# Shaping a nanobody against a PIN domain protein

The target is a PIN domain-containing protein from the Microgenomates group: MDRVVLDTDTLIDYSKGYAPWIDTAMQTGSIRPVLPTIVIAEFFASKTLDDPYEIEVADRTFALFDRQDLTEPIAKTLGGLLRHKTYPVGAGTADLIIAATALSLQAPLATRNTAHFRSIPGLAFFPKVLP

The starting nanobody, numbered sequentially along its chain: QVQLQESGGGLVQPGGSLRLSCAASGFTVSNRAMGWFRQAPGKEREFVAASISVGDRTNYADSVKGRFTISTDNAKNTVYLQMNSLNSGDTAVYYCAANMNLMLPLDDIGTYGYWGQGTQVTVSS

Predicted structure:
């Protein structure tokens, strides 16, 4: 089963009903969506989740995903990106953690902004981006 | 494979009661939003009731509030619609539906991706 790492914009799109392929993937098992926990942090930062009901709905939703913490192997991959400065101008720390997650898992990244990540060596995209 | 199977429809006198059942397979009902919709002859399919286990929240169409109750039995992976004080306006095919994305509205038919075959309810006098 092929894994696909989600970025923050993809999770936001999913929350609005704009990424139905994620539900299909989880139901059929054709693709295994992976949610980096830094994406959860950005999701909570990008919304006012003051209502306990909205918080619980989000938590139940995240429990349906394979969640991926920033592990030591992923942190070392991130360290390599930072040391070699192999990342796009203006990339935030969260973007680099997401990219390092995809690289360390050897899994493509699902993002609607492939241009934002294209300069990162070895990073694949879902759906596949042709040269 | 997601599957929804309704049962419990039938003929009932005005003022009577029925309980509809919806057995689900391929997913766990307690992790999803579950809804009941109905379609009377010549009319559009309309929202009846929905539930989500988060906060034990339910939503009902105004026309059925106080008469209908949606509930779940997680052990049987089954959703129920208890229909009381039935009248001729309740005559319809009743459909069970699932919305796999918990963050979408419970009463929006467009968000429900999985549907049962329907069960006929007829209120006759």
């Amino acid at each position: 089963m092929d894994r696909v790492v989600l970025d923050t914009d993809t999770l936001i799109d999913y929350s609005k009903g704009y990424a139905p392929w994620i539900d299909t993937a989880m139901q059929t098992g054709s693709i295994r969506p992976v949610l980096p926990t830094i994406v959860i942090a950005e999701f909570f930062a990008s919304k006012t989740l003051d209502d306990p009901y909205e918080i619980e709905v989000a938590d139940r939703t995240f429990a349906l995903f394979d969640r991926q913490d920033l592990t030591e192997p992923i942190a070392k991959t991130l360290g390599g990106l930072l040391r070699h400065k192999t990342y796009p101008v203006g990339a935030g720390t969260a973007d680099l953690i997401i990219a390092a997650t995809a690289l360390s898992l050897q899994a493509p990244l699902a993002t609607r902004n492939t241009a934002h990540f294209r300069s990162i060596p070895g990073l694949a995209f879902f759906p596949k981006v042709l040269p | 494979q997601v599957q929804l199977q309704e049962s419990g429809g039938g003929l009932v006198q005005p003022g009577g009661s029925l309980r509809l059942s919806c057995a689900a397979s391929g997913f766990t009902v307690s992790n999803r939003a579950m809804g009941w919709f109905r379609q009377a002859p010549g009319k559009e399919r309309e929202f009846v009731a929905a539930s989500i286990s988060v906060g034990d929240r339910t939503n009902y169409a105004d026309s059925v509030k106080g008469r209908f109750t949606i509930s779940t039995d997680n052990a049987k992976n089954t959703v129920y619609l208890q229909m009381n004080s039935l009248n001729s306006g309740d005559t319809a095919v009743y459909y069970c539906a699932a919305n796999m994305n918990l963050m979408l509205p419970l009463d929006d038919i467009g968000t429900y991706g999985y549907w049962g075959q329907g069960t006929q309810v007829t209120v006759s006098s």

Nothing here is measured in a lab: every structure and every effect comes from a computer prediction of the interface.

## CDR2 and the target helix it faces

Q: What does p.Ile52Met + p.Arg57Lys do to the starting design? Both replacements lie in the binder's CDR2 loop, where Ile52 grazes target Tyr53 and Arg57 rests against it.

A: The modelled interaction gets weaker, so the starting design remains the current lead. The variant has no reliable placement on the target. Lysine keeps the positive charge but lacks arginine's flat guanidinium group, which may suit an aromatic neighbor better, though either replacement could be responsible.

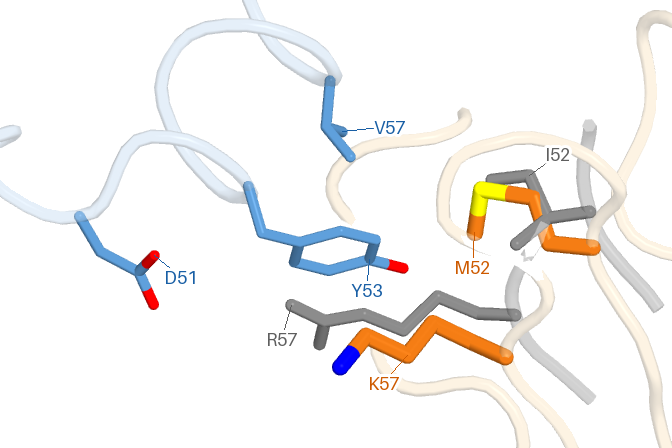
The binder's p.Ile52Met + p.Arg57Lys near target Tyr53 and Val57, with old side chains in gray, new ones in orange and target residues in blue. Here and below, any dashes link polar atoms that lie close in one sampled model; some don't hold up in repeat predictions, and the text doesn't count them.

Q: What about p.Ile52Met + p.Arg57Lys + p.Leu104Ala? The extra replacement shortens Leu104 in the binder's CDR3, which lies against target Lys16 and Gly17.

A: This too is a predicted loss against the starting design, again without a dependable pose. Trimming the leucine does not rescue the CDR2 pair.

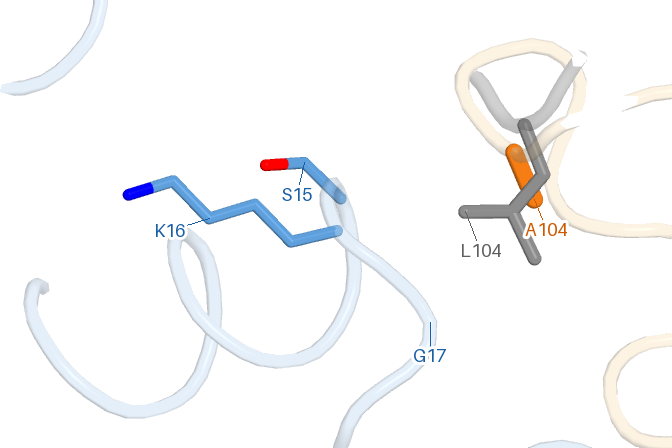
The binder's p.Leu104Ala beside target Ser15, Lys16 and Gly17.

Q: How does p.Asn31Ser + p.Val54Ile + p.Arg57Tyr fare? Binder Asn31, in CDR1, brushes target Leu64. Binder Val54 nestles among target Tyr53, Glu56, Val57 and Arg60, and binder Arg57 leans on that same tyrosine.

A: Predicted affinity is lower, and the variant is dropped. Its placement is uncertain. Isoleucine's extra carbon may crowd a site that valine already fills, or the binder may miss its arginine.

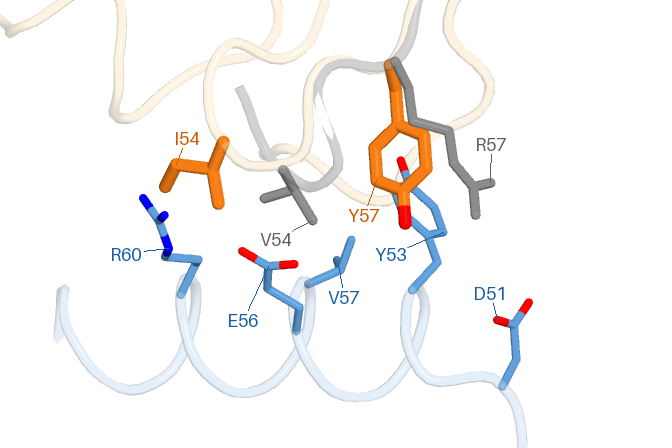
The binder's p.Val54Ile + p.Arg57Tyr, overlaid on the current lead's pose near target Tyr53, Glu56, Val57 and Arg60.

## CDR3 and the target stretch from Tyr14 to Gln27

Q: What follows from p.Ser30Arg + p.Asn101Gln + p.Leu104Thr? Binder Ser30, in CDR1, just reaches target Arg60. In CDR3, Asn101 sits against target Tyr14 and hydrogen-bonds to its backbone, while binder Leu104 covers target Lys16 and Gly17.

A: The combination is predicted to diminish binding and is set aside. No trustworthy pose emerges. Glutamine's longer reach could misalign the hydrogen bond, and the new arginine could repel target Arg60.

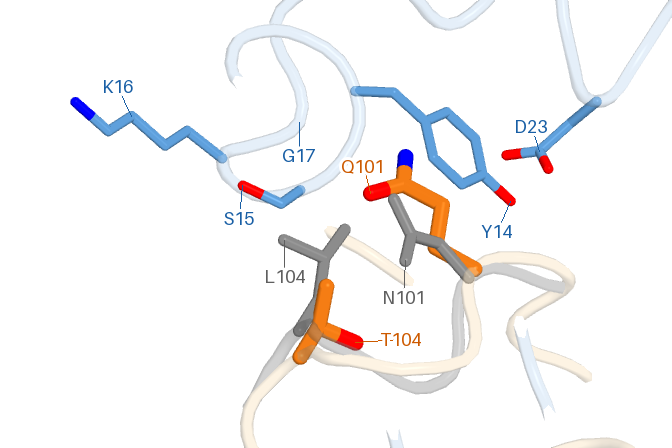
The binder's p.Asn101Gln + p.Leu104Thr, superimposed on the current lead's pose beside target Tyr14, Ser15, Lys16 and Gly17.

Q: What happens with p.Asn99Arg + p.Leu104Ala + p.Gly113Ser, all in the binder's CDR3? Asn99 and Gly113 have no lasting contact with the target, whereas Leu104 touches target Lys16 and Gly17.

A: There is a large predicted gain, and this variant becomes the current lead. Binder Ala104 forms a backbone-to-backbone hydrogen bond with target Ser15, binder Arg99 grazes target Asp23, and binder Ser113 has no steady partner. Elsewhere, the binder's Asn31 and the backbone of its Ser30 gain hydrogen bonds to target Arg60, and binder Met100 settles against target Met26.

A smaller side chain may let the loop approach closely enough to pair backbones. Yet the same alanine fails to rescue the earlier CDR2 pair, so the credit belongs to the three replacements together.

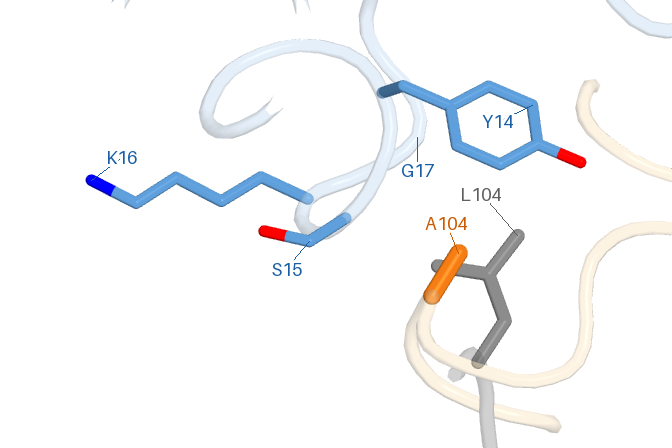
The binder's p.Leu104Ala with target Tyr14, Ser15, Lys16 and Gly17.

Q: How does the interface respond to p.Asn101Tyr + p.Tyr114Trp? Binder Asn101 holds target Tyr14 as before, and now also has a backbone hydrogen bond to target Asp23. Binder Tyr114, at the end of CDR3, touches and hydrogen-bonds to target Gln27.

A: The modelled interaction gets much weaker, and the current lead stands. The variant cannot be placed with confidence. Both replacements add bulk and move hydrogen-bonding groups, which plausibly upsets these polar contacts.

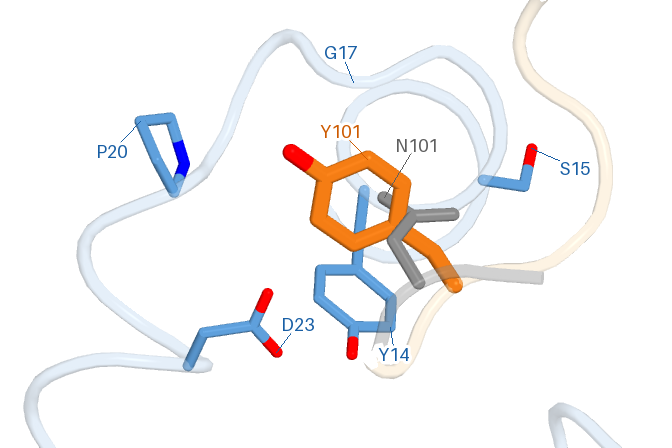
The binder's p.Asn101Tyr near target Tyr14, Pro20 and Asp23.

## The loops around target Val57 and Arg60

Q: Where does p.Ile52Met + p.Ser53Val take the design? In the current lead, neither of these binder CDR2 residues touches the target consistently.

A: Predicted affinity is higher, and both replacements are carried forward. Binder Met52 lightly touches target Val57, while binder Val53 finds no regular partner. The backbone of binder Gly55 gains a hydrogen bond to target Glu56. In exchange, binder Ser30 loses its bond to target Arg60, and binder Thr111 eases away from target Gly17.

The pair may work by reseating CDR2. Since the methionine is acceptable here, suspicion for the first variant's predicted loss shifts toward p.Arg57Lys, although the surrounding sequence differs.

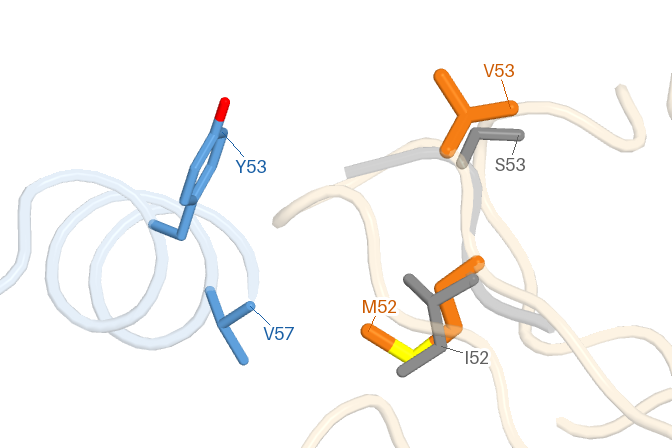
The binder's p.Ile52Met + p.Ser53Val opposite target Tyr53 and Val57.

Q: What is the effect of p.Val54Phe + p.Asn101Thr + p.Leu102Tyr? Binder Val54 fits among target Glu56, Val57 and Arg60, and binder Asn101 bonds to target Tyr14 and Asp23. Its CDR3 neighbor Leu102 lies along target Arg60.

A: A large predicted loss leaves the current lead unchanged. Without a reliable pose, the cause is a guess: two aromatic rings may overcrowd the space around target Arg60, and threonine may not reach the backbone of target Tyr14.

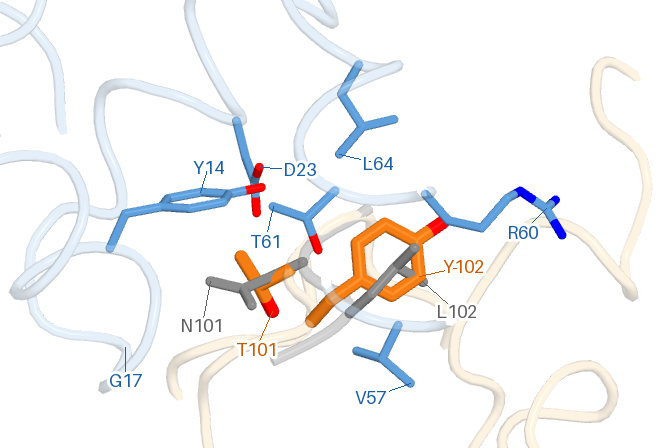
The binder's p.Asn101Thr + p.Leu102Tyr, overlaid on the current lead's pose near target Tyr14, Asp23, Arg60 and Thr61.

Q: And p.Asn31Ser + p.Leu102Pro + p.Thr111Ser? Binder Asn31 hydrogen-bonds to target Arg60, binder Leu102 rests on that same arginine, and binder Thr111, in CDR3, skims target Gly17.

A: Predicted affinity is far lower, so none is kept. The pose is unresolved, but two replacements alter partners of target Arg60. Serine may fall short of its charged tip, while proline offers less nonpolar reach and constrains the loop's backbone.

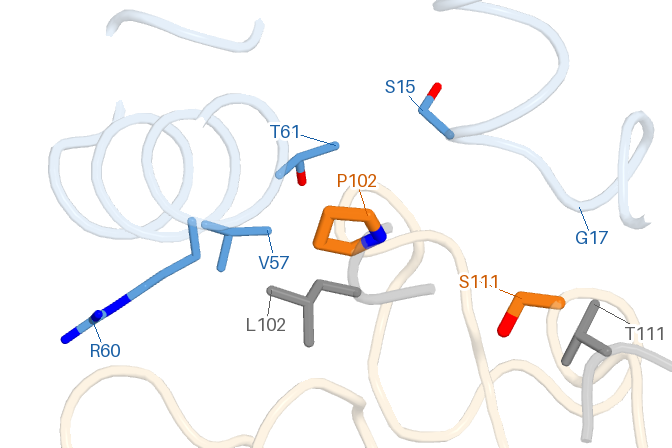
The binder's p.Leu102Pro + p.Thr111Ser with target Gly17, Val57 and Arg60.

Q: What comes of p.Gly55Gln + p.Asn101Leu? Binder Gly55, in CDR2, bonds through its backbone to target Glu56, and binder Asn101 engages target Tyr14 and Asp23.

A: The pair is predicted to diminish binding sharply and is discarded. No convincing placement is found. Leucine is close to asparagine in size, but its side chain cannot hydrogen-bond. Glycine, for its part, may allow a turn that glutamine resists.

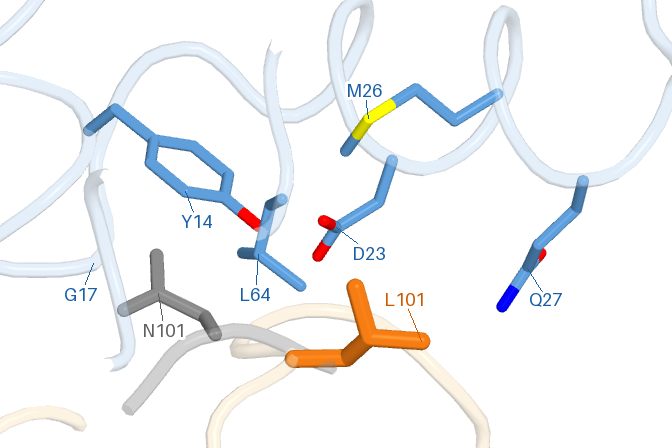
The binder's p.Asn101Leu among target Tyr14, Asp23 and Met26.

## The rim at target Tyr53 and the patch at target Phe43

Q: How does p.Arg32Tyr + p.Asp56His compare with the current lead? Binder Arg32, in CDR1, makes no sustained contact with the target, while binder Asp56, in CDR2, lies against target Tyr53.

A: It is predicted to boost binding and becomes the current lead. Binder His56 keeps the contact with target Tyr53, and binder Tyr32 has no steady partner. Binder Thr111 returns to rest on target Gly17, while binder Asn101 loses its backbone bond to target Asp23.

These contacts do not clearly explain the result. Histidine's ring may suit the tyrosine better, and removing a negative charge may help near target Glu56, but an indirect effect of p.Arg32Tyr is also possible.

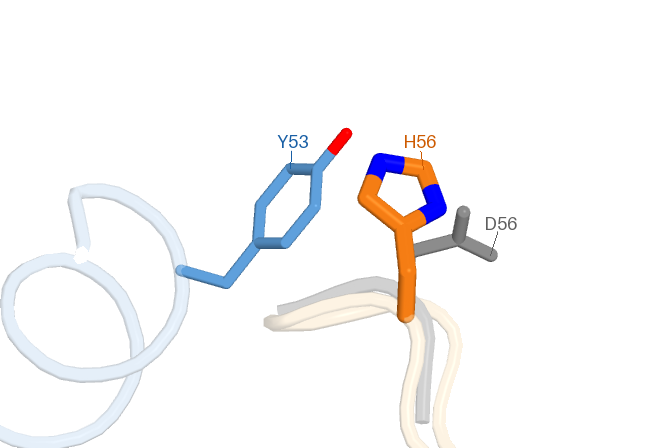
The binder's p.Asp56His next to target Tyr53.

Q: What does p.Val54Arg + p.Asn101Gly + p.Ser113Gly bring? Binder Val54 still meets target Glu56, Val57 and Arg60, binder Asn101 holds target Tyr14, and binder Ser113 now brushes target Gln27.

A: The modelled interaction gets far weaker, and the variant is dropped. It has no dependable pose. Arginine could pair with target Glu56, but may be too long for the site and too close to target Arg60. Glycine at binder position 101 also removes the side chain that meets target Tyr14.

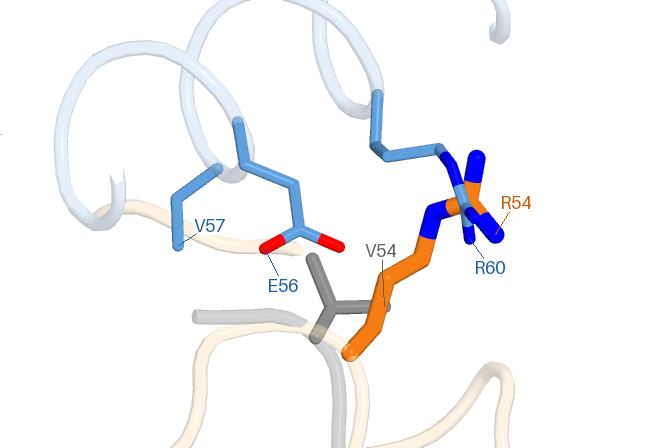
The binder's p.Val54Arg, superimposed on the current lead's pose beside target Glu56, Val57 and Arg60.

Q: What about p.His56Gly + p.Met103Phe? Binder His56 leans on target Tyr53, and binder Met103, in CDR3, tucks against target Ser15, Phe43 and Thr61.

A: The predicted loss is large, so the current lead stays. Binder Gly56 gives up the contact with target Tyr53. Binder Phe103 retains methionine's partners and adds target Val57 and Ala58, a reminder that touching more residues need not improve a design. The rigid ring may fit less well than flexible methionine, or losing the histidine may outweigh any benefit.

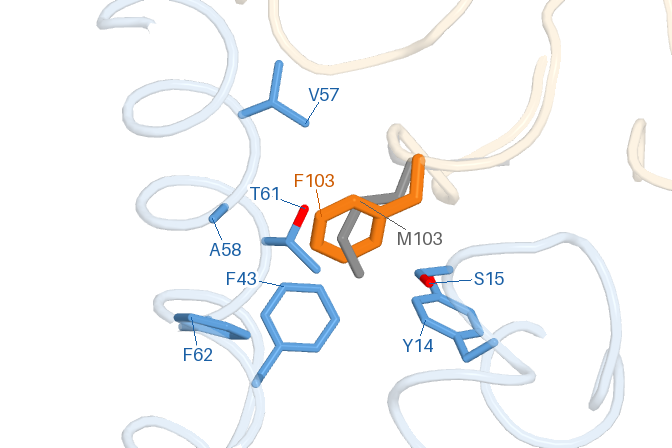
The binder's p.Met103Phe among target Ser15, Phe43, Val57, Ala58 and Thr61.

Q: How does p.Met103Ser + p.Tyr114Leu fare? Binder Met103 contacts target Ser15, Phe43 and Thr61, while binder Tyr114 lies against target Gln27.

A: Predicted affinity is much lower, and neither replacement is retained. Binder Ser103 still touches target Ser15 and hydrogen-bonds to target Thr61, but no longer reaches target Phe43. Binder Leu114 loses hold of target Gln27. The new hydrogen bond probably cannot repay the packing lost across the two sites.

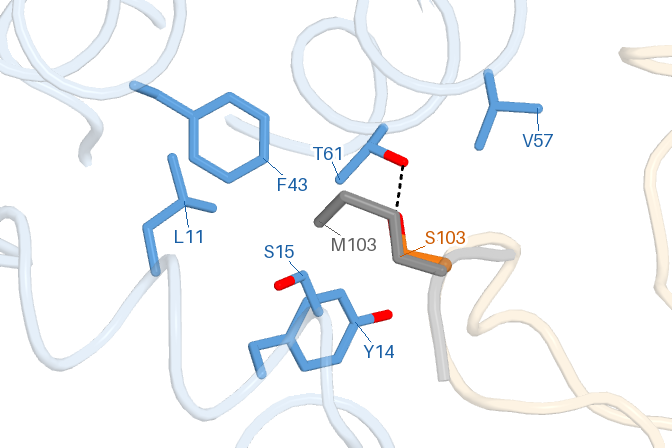
The binder's p.Met103Ser near target Ser15, Phe43 and Thr61.

Q: What results from p.Val54Leu + p.His56Phe + p.Met100Arg? Binder Val54 touches target Glu56, Val57 and Arg60, binder His56 meets target Tyr53, and binder Met100, in CDR3, rests on target Met26.

A: This variant is predicted to diminish binding greatly and is not kept. Binder Leu54 keeps target Glu56 and Arg60 but loses target Val57, and the bond from binder Gly55 to target Glu56 disappears. Binder Phe56 stays on target Tyr53, while binder Arg100 leaves target Met26 and only grazes target Leu64. Leucine may nudge CDR2 out of position, and a charged arginine is probably a poor partner for the target's methionine.

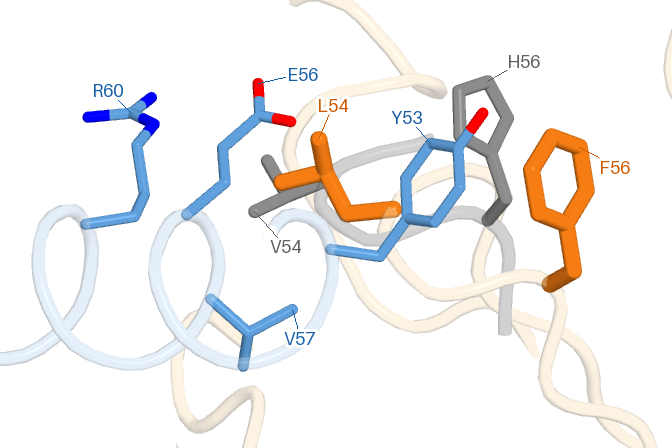
The binder's p.Val54Leu + p.His56Phe facing target Tyr53, Glu56, Val57 and Arg60.

## The whole interface

The best design overall carries p.Arg32Tyr + p.Ile52Met + p.Ser53Val + p.Asp56His + p.Asn99Arg + p.Leu104Ala + p.Gly113Ser. It shows a large predicted gain over the start, and its interface is modelled with confidence.

Its sequence: QVQLQESGGGLVQPGGSLRLSCAASGFTVSNYAMGWFRQAPGKEREFVAASMVVGHRTNYADSVKGRFTISTDNAKNTVYLQMNSLNSGDTAVYYCAARMNLMAPLDDIGTYSYWGQGTQVTVSS

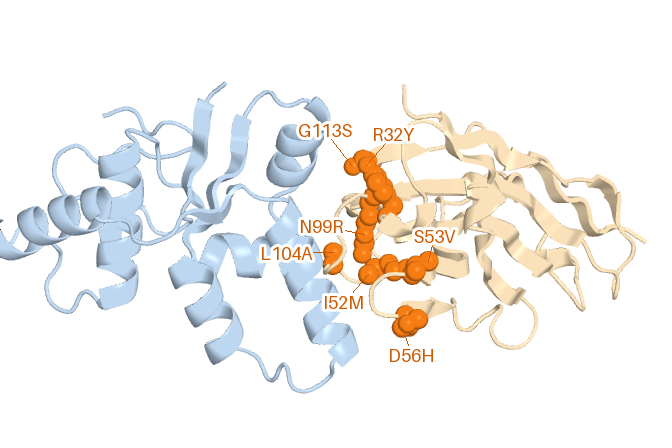
The final complex, with the target in pale blue, the binder in pale orange and side chains that differ from the start as orange spheres.

What this target wants must be inferred from combinations, since every variant carries several replacements. In the binder's CDR3, the predictions favor a short amide, Asn101, bonded to the backbone of target Tyr14. Nonpolar binder side chains surround it: Met100 on target Met26, Leu102 along target Arg60, and flexible Met103 against target Phe43. A small Ala104 accompanies backbone pairing with target Ser15. At the edges, binder Pro105, Thr111 and Tyr114 cover target Lys16, Gly17 and Gln27, respectively.

In the binder's CDR2, the predictions favor compact Val54 against the target helix, Gly55 with its backbone bonded to target Glu56, and the ring of binder His56 on target Tyr53. The long side chains of binder Met52 and Arg57 rest on target Val57.

The predictions argue most consistently against replacing binder Asn101 or enlarging binder Val54. They also disfavor variants with a ring or a small polar group at binder position 103, a charge at 100, or substitutes for the binder's Asn31, Arg57, Leu102 or Tyr114. Overall, they favor keeping these contacts intact while adjusting the neighboring positions that may help the loops settle onto the target.